# A nanobody against the helical face of an MpsC domain

A methionine on a helix, its flexible, nonpolar side chain neighboured by leucines and acidic residues, marked this binding site. The target was the Na+-translocating membrane potential-generating system MpsC domain-containing protein from Chloroflexota, possibly just one domain of it. All structures and binding outcomes here were computed, and none was measured.

Target sequence: MTKKTRSEMEDEFSKAMIRFEKDYFGRGSVEARTYILHDMILVRLRGILTPAEQTLAESREGMLMVKDTRRQLFETARPHLVEMVRQITGARMISLHSDMSTSSGERIVVLIVDTNLSNPG

Starting nanobody: QVQLVESGGGLVQAGGSLRLSCAASGSISSILLMGWYRQAPGKQRDFLAVINNNGSAYYADSVKGRFTISRDNAKNTAYLQMNSLKVEDTAVYYCAALVLEYGQYLYWGQGTQVTVSS

Backbone model:
């Protein structure tokens, strides 16, 4: 296992999540910021809505469907996230929590792991 | 490239029913959502209904209870069953599909005319 600082893991995770968004959702201009807080990896993604999704989100029902569809796609991508956590941190992913705001074009992703990453002692 | 072709439009008396179909063809790897919209002359395009690939659907309040969206994933086809039609339902009806390929594209059909006479 390669030793990494918390800051290095945060940076690698941010870059990996940008590639993940591009690969699964086709959005290439995403900003990501990662915070590791004990056993929690929190990722804030900005700029995630595509023009197609913006059109659908113009109605309340379309907005709800965009959110539902993104959640379903995110769940199908779960194995990729499991591997990302293992490769970057060496920890095992326990649970995944995410939601998005169509009004701000943001997604919050919280990954719970089996290890305290912010104080490796 | 995905192409959407609507069918089933036409002239119907108020209180009648029509069933619209939207067949998708082309490079169809994953159609995430299919939906129906309509546009009357001089008006903005109105959302009607949307359905995902597991069958969950949402409806605009104006058509809830009268219209039913469904899809046949094996045929890449969505349907709009329209009952209790009113004169104000007269419009061009458009199918839309959200496809997961190279940035998620929203494709539109050419439209089919529905005319409801009193």
């Amino acid at each position: 296992m390669t030793k990494k600082t918390r800051s290095e893991m945060e940076d690698e995770f941010s870059k990996a999540m940008i590639r993940f968004e591009k690969d699964y959702f086709g959005r290439g201009s995403v900003e990501a910021r990662t915070y590791i807080l004990h056993d929690m990896i929190l990722v804030r993604l900005r700029g995630i809505l595509t023009p197609a999704e913006q059109t659908l989100a113009e109605s309340r029902e379309g907005m709800l469907m965009v959110k539902d569809t993104r959640r379903q796609l995110f769940e199908t991508a779960r194995p990729h996230l499991v591997e990302m956590v293992r490769q970057i941190t060496g920890a095992r992913m326990i649970s995944l929590h995410s939601d998005m705001s169509t009004s701000s074009g943001e997604r919050i992703v919280v990954l719970i792991v089996d290890t305290n990453l912010s104080n490796p002692g | 490239q995905v192409q959407l072709v609507e069918s089933g439009g036409g002239l119907v008396q108020a209180g009648g029913s029509l069933r619209l179909s939207c067949a998708a063809s082309g490079s169809i790897s994953s159609i995430l959502l299919m939906g129906w919209y309509r546009q009357a002359p001089g008006k903005q395009r109105d959302f009607l209904a949307v359905i995902n690939n597991n069958g969950s659907a949402y409806y605009a309040d104006s058509v809830k209870g009268r219209f039913t969206i469904s899809r046949d994933n094996a045929k890449n086809t969505a349907y709009l069953q329209m009952n209790s039609l009113k004169v104000e339902d007269t419009a061009v009806y458009y199918c839309a599909a959200l496809v997961l390929e190279y940035g998620q594209y929203l494709y539109w059909g050419q439209g089919t005319q529905v005319t409801v006479s009193s």

Numbering ran sequentially along each chain, without an antibody scheme. The methionine, target M65, initially met binder L33 from CDR1 and V50, N52 and Y58 from CDR2. The third binding loop, CDR3, reached target F25 and the stretch from A52 to L56. Each candidate was made from, and compared with, the best design so far, called the parent.

## CDR1 and CDR2 along the methionine helix

The first candidate carried L33->Y, and its predicted binding was much weaker. Binder L33 had rested against target M65, whereas the tyrosine version could not be placed reliably on the target. A large ring may not have fitted so close to the helix.

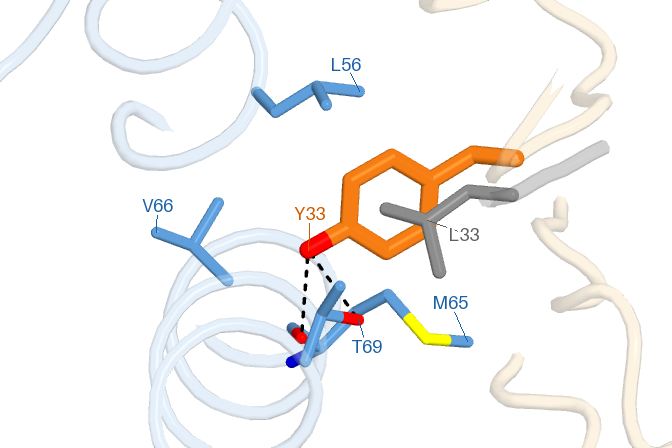
Binder L33->Y, with the old side chain in gray, the new one in orange, and target L56, M65, V66 and T69 in blue. Only one of the repeated predictions is pictured each time, with dashes for its possible hydrogen bonds; the description keeps to bonds found in a majority of the models.

With L32->Y/Y59->I, computed binding went down sharply. Binder L32 had lain against target T69 and L73, while binder Y59 in CDR2 only grazed target E61. No dependable complex emerged. Crowding at position 32 was a plausible cause, but the mutations were not tested separately.

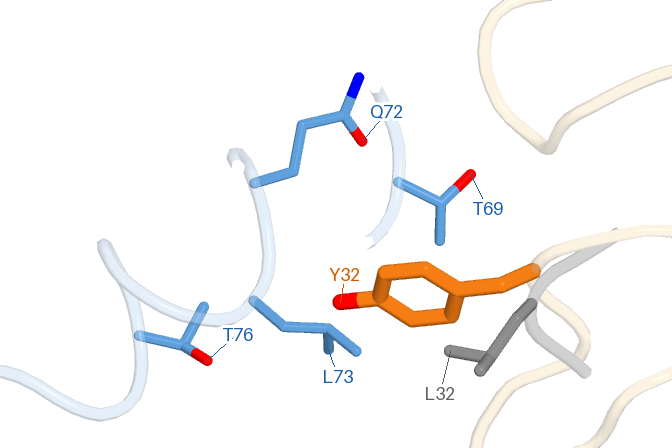
Binder L32->Y beside target T69, Q72, L73 and T76.

S56->R improved the modelled interface. The short CDR2 serine had scarcely reached target M65, but arginine formed a salt bridge with target D68. Its length and positive charge probably let it use a carboxylate beyond the reach of serine. This candidate became the parent.

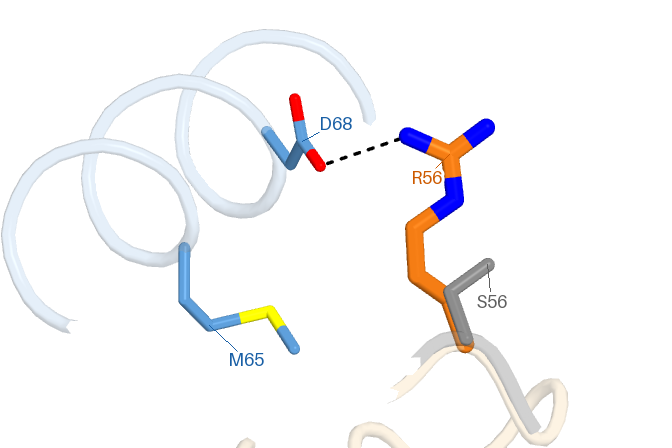
Binder S56->R with target M65 and D68.

L33->I/Y59->Q outperformed that parent in silico and was carried forward. Binder I33 kept the contact with target M65 and added L56 and T69, while position 59 stayed at the margin of target E61. Nearby, binder N52 gained a hydrogen bond to target T69, and binder N54 both bonded to and leaned on target Q72. Isoleucine branches closer to the backbone than leucine and may have fitted better, although a contribution from Q59 could not be excluded.

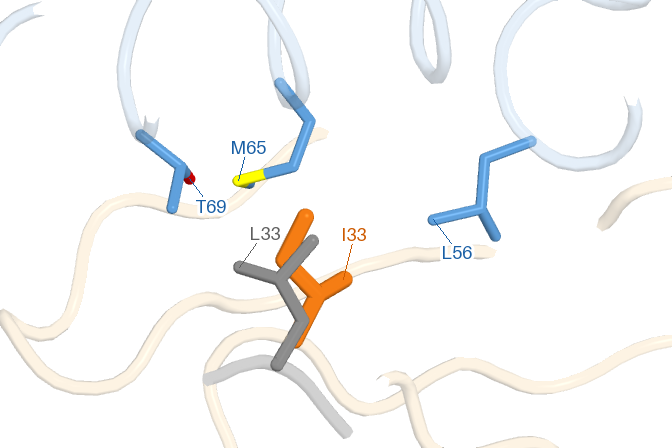
Binder L33->I among target L56, M65 and T69.

After N52->R/N53->Y/Y58->F, the modelled interface deteriorated severely. Binder N52 had touched target M65 and hydrogen-bonded to T69 and Q72, while binder N53 had no lasting partner. Binder Y58 had covered target E61, L64 and M65 and hydrogen-bonded to D68. The candidate gave no trustworthy arrangement, so added bulk and the missing tyrosine hydroxyl remained only possible explanations.

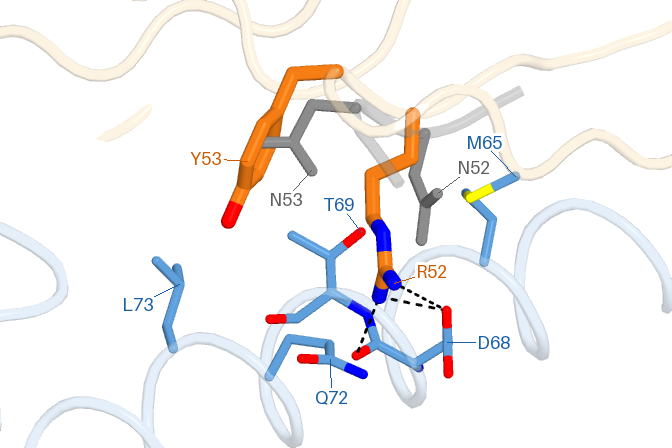
Binder N52->R/N53->Y near target M65, D68, T69, Q72 and L73.

Predicted binding was far weaker for L32->V/V50->R/Y58->W. In the parent, binder L32 met target L73, and binder V50 and Y58 both touched target M65. The new complex could not be modelled with confidence. A long, charged arginine beside the methionine may have been costly, as may the shorter valine or the larger tryptophan.

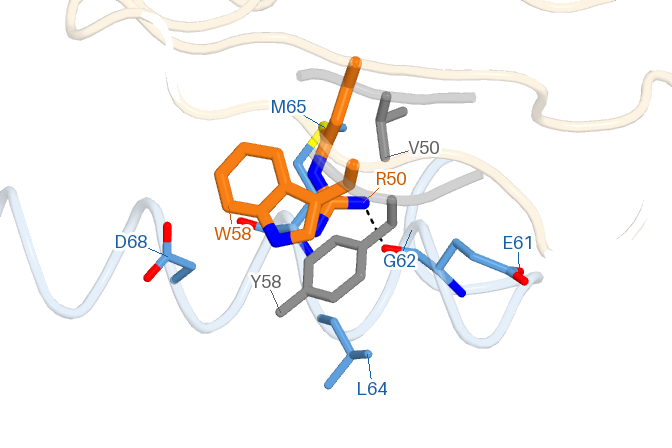
Binder V50->R/Y58->W with target E61, G62, L64, M65 and D68.

## CDR3 and the target's F25

L100->V left computed binding about level. Either side chain at this CDR3 position rested on target F25, suggesting that a smaller nonpolar group sufficed there. The parent kept its leucine.

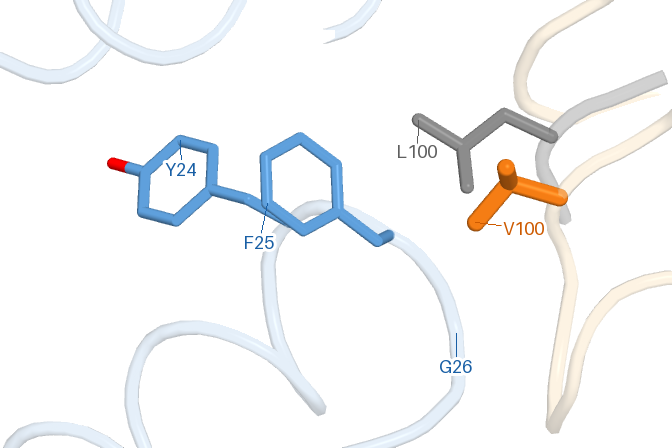
Binder L100->V next to target Y24, F25 and G26.

Q104->F performed much like the parent in silico and was not retained. Binder Q104 had contacted target F25, T50 and E53, hydrogen-bonding to the latter two. Phenylalanine kept those neighbours without the bonds and reached target L73, as did binder L100. Binder N52 lost its bond to target T69, and binder N54 its packing against target Q72. Extra nonpolar contact may have offset the losses.

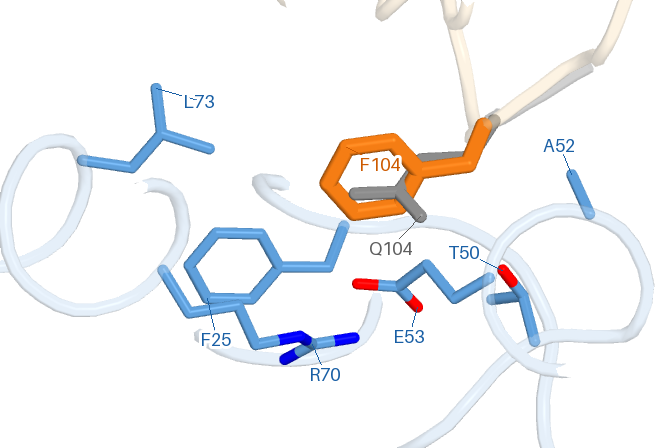
Binder Q104->F amid target F25, T50, A52, E53, R70 and L73.

## The target helix from E61 to L73

N54->G/Y102->G made no appreciable difference to predicted binding, so the parent stood. Binder N54 had packed against and hydrogen-bonded to target Q72, which glycine only brushed. CDR3 position 102 hardly met target G26 before or after. Neither original side chain appeared essential.

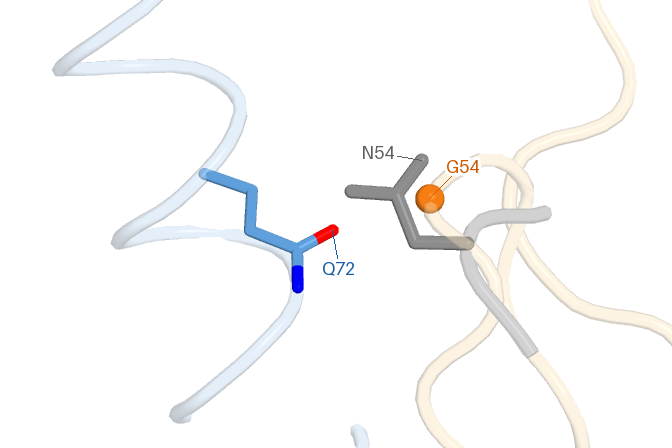
Binder N54->G opposite target Q72.

V50->H/Y58->E sent computed binding steeply down. Binder H50 still touched target M65, and binder E58 still met target E61 and M65, but the tyrosine's contact with target L64 and bond to D68 were gone. Binder N52 exchanged its bond to target Q72 for one to D68, and binder I33 left target L56. Repulsion between the new glutamate and target E61 and D68 was a likely factor, though the histidine may also have hurt.

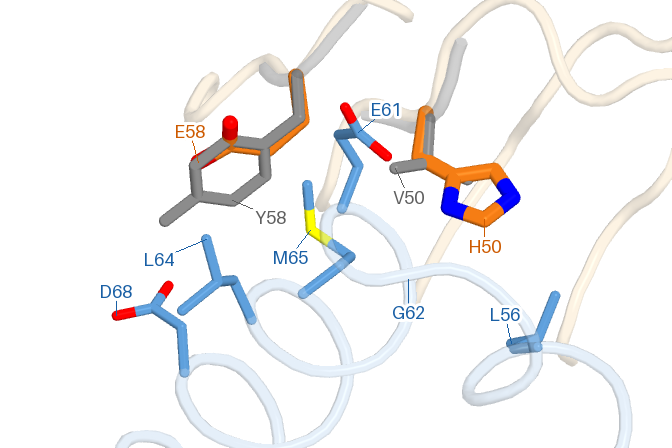
Binder V50->H/Y58->E facing target L56, E61, G62, L64, M65 and D68.

With N54->T, the modelled interface held steady. Threonine, also small and polar, reproduced both the packing and the hydrogen bond that asparagine had made with target Q72. The mutation was not adopted.

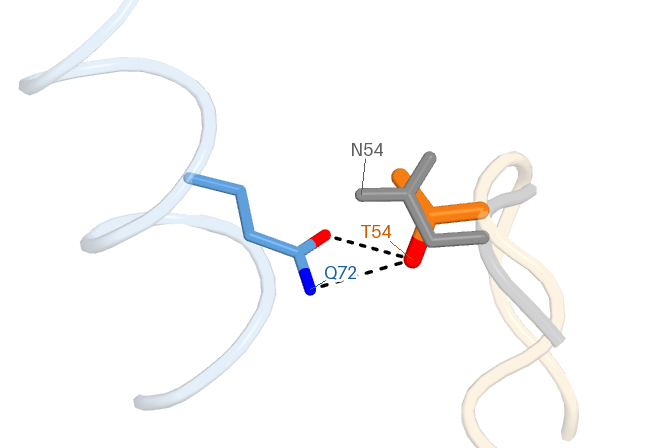
Binder N54->T alongside target Q72.

L32->I roughly matched the parent in silico and was set aside. This residue's contact moved from target L73 to T69, and binder Q104 lost its hold on target E53. The position seemed to tolerate a differently branched nonpolar side chain of equal size.

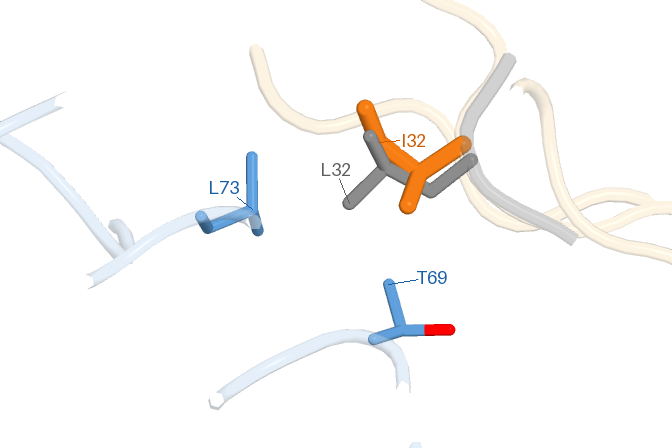
Binder L32->I with target T69 and L73.

For I33->A/R56->S, predicted binding was much weaker. Binder I33 had nestled among target L56, M65 and T69, and binder R56 had paired with target D68. No reliable binding mode remained. Shortening both side chains presumably removed nonpolar packing and charge attraction together, in unknown proportions.

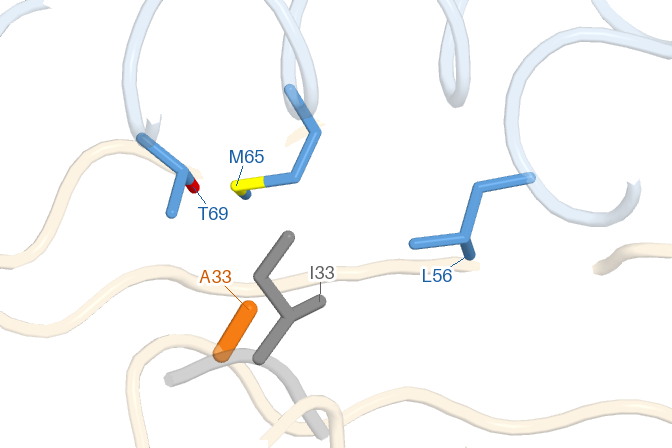
Binder I33->A near target L56, M65 and T69.

N54->G/Y58->R/L98->F raised computed binding and became the parent. Binder R58 preserved the tyrosine's packing against target E61, L64 and M65 and formed salt bridges with E61 and D68. Arginine plausibly suited this patch because its hydrocarbon stem can cover nonpolar surface while its tip meets acids.

In CDR3, binder F98 kept the contacts with target A52 and L56 and added E53. Target Q72 now hydrogen-bonded to binder N53 and the backbone of binder G54. Binder Q104 gained contact with target G26, while binder I33 and L106 drew away from target L56. No single mutation could be credited, although G54 had earlier appeared in a neutral pair.

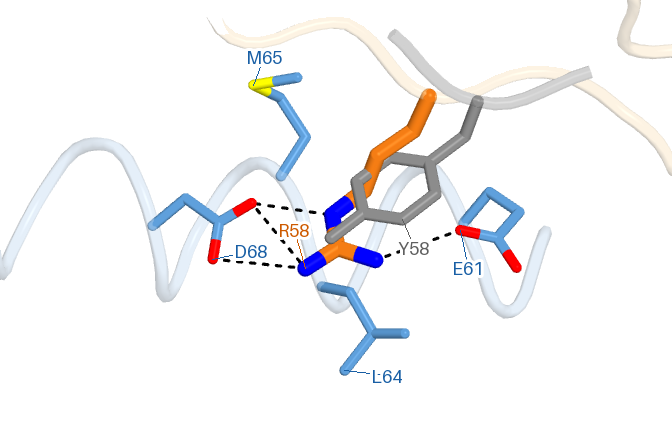
Binder Y58->R against target E61, L64, M65 and D68.

## The patch around target A52 and the flanking binder loops

Predicted binding was essentially unchanged by Y105->I, which was not kept. Both residues at this CDR3 position only skimmed target A52, probably leaving little to gain or lose.

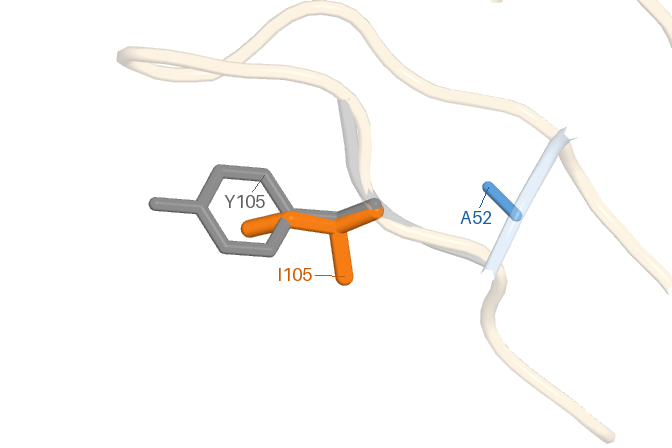
Binder Y105->I close to target A52.

V50->Q/R56->N/F98->Y underperformed by a wide margin in silico. Binder Q50 stayed on target M65, but binder N56 gave up the salt bridge to target D68 and only grazed M65 and Q72. Binder Y98 kept the ring's contacts and added a hydrogen bond to target E53, while the backbone of binder G103 bonded to target T50 and A52. In the framework, binder R45 lost a salt bridge to target E58, and binder F47 left target S59. The new bonds apparently could not make up for lost charge pairs, a polar group beside the methionine, or both.

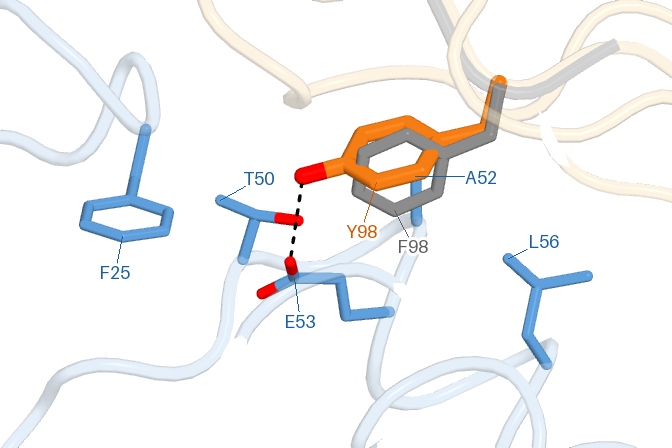
Binder F98->Y among target F25, T50, A52, E53 and L56.

The modelled interface deteriorated with S30->I/A57->T. Binder position 30 in CDR1 had no stable partner in either form, and position 57 in CDR2 remained on the fringe of target M65, so their own contacts did not explain the result. Elsewhere, binder I33 regained target L56, but binder G54 lost its bond to target Q72, and binder Q104 lost its bond to target T50 and contact with G26.

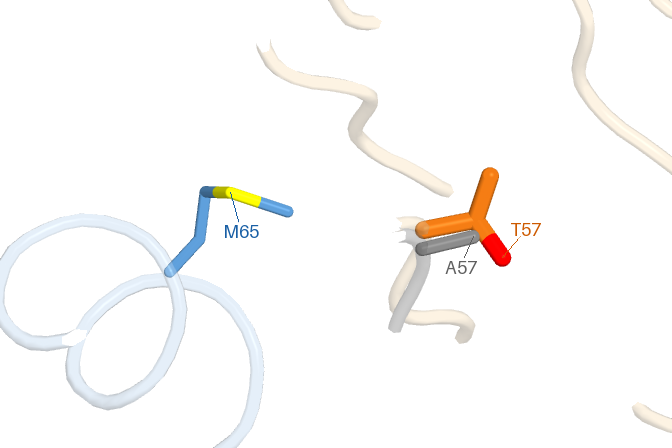
Binder A57->T beside target M65.

L32->T/F98->I lowered computed binding. Binder L32 had spanned target F25, T69 and L73, whereas threonine scarcely reached T69. Binder I98 held target A52 and L56 but not E53. Bonds from binder N53 and G54 to target Q72 also disappeared, as did the packing of binder Q104 on target F25. Despite some new contacts elsewhere, one or both smaller side chains probably filled the interface less well.

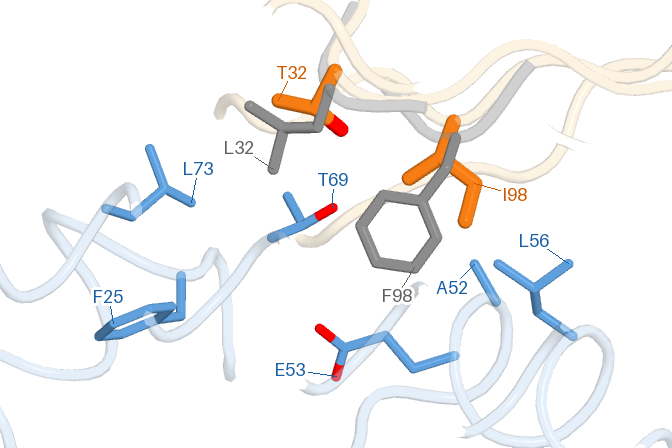
Binder L32->T/F98->I with target F25, A52, E53, L56, T69 and L73.

## The whole interface

The best design combined L33->I/N54->G/S56->R/Y58->R/Y59->Q/L98->F. Its predicted binding was far stronger than that of the starting nanobody, and its interface was modelled with confidence.

Final nanobody: QVQLVESGGGLVQAGGSLRLSCAASGSISSILIMGWYRQAPGKQRDFLAVINNGGRARQADSVKGRFTISRDNAKNTAYLQMNSLKVEDTAVYYCAAFVLEYGQYLYWGQGTQVTVSS

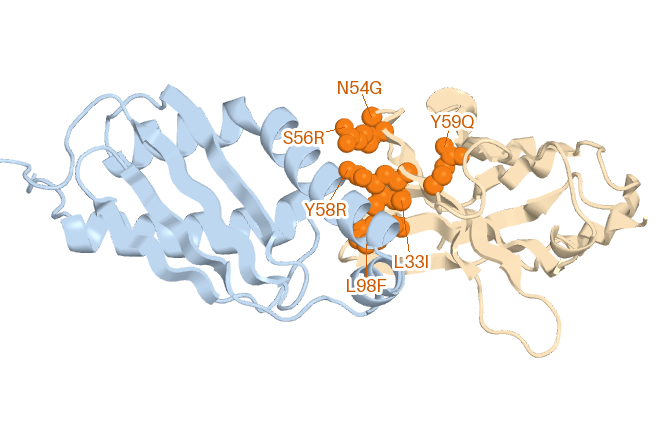
The final complex, with the target in pale blue, the binder in pale orange, and side chains that differ from the start as orange spheres.

The predictions favored compact nonpolar residues around target M65, bordered by positive charge. Binder I33 and V50 covered the methionine, and leucine or isoleucine served at position 32. Binder R56 and R58 paired with target D68, with R58 also reaching target E61. Small binder residues at 52 to 54 supplied hydrogen bonds to target T69 and Q72, and position 54 accepted asparagine, threonine or glycine. In CDR3, the favored design laid F98 over target A52, E53 and L56, with L100 and Q104 on target F25, where valine and phenylalanine, respectively, did about as well.

The predictions disfavored tyrosine at binder position 33 most directly. On the less certain evidence of combined mutations, they also argued against alanine at 33, tyrosine or threonine at 32, larger polar or charged residues at 50, added bulk at 52 and 53, loss of the arginine at 56, and an acid at 58 facing the target's own acids.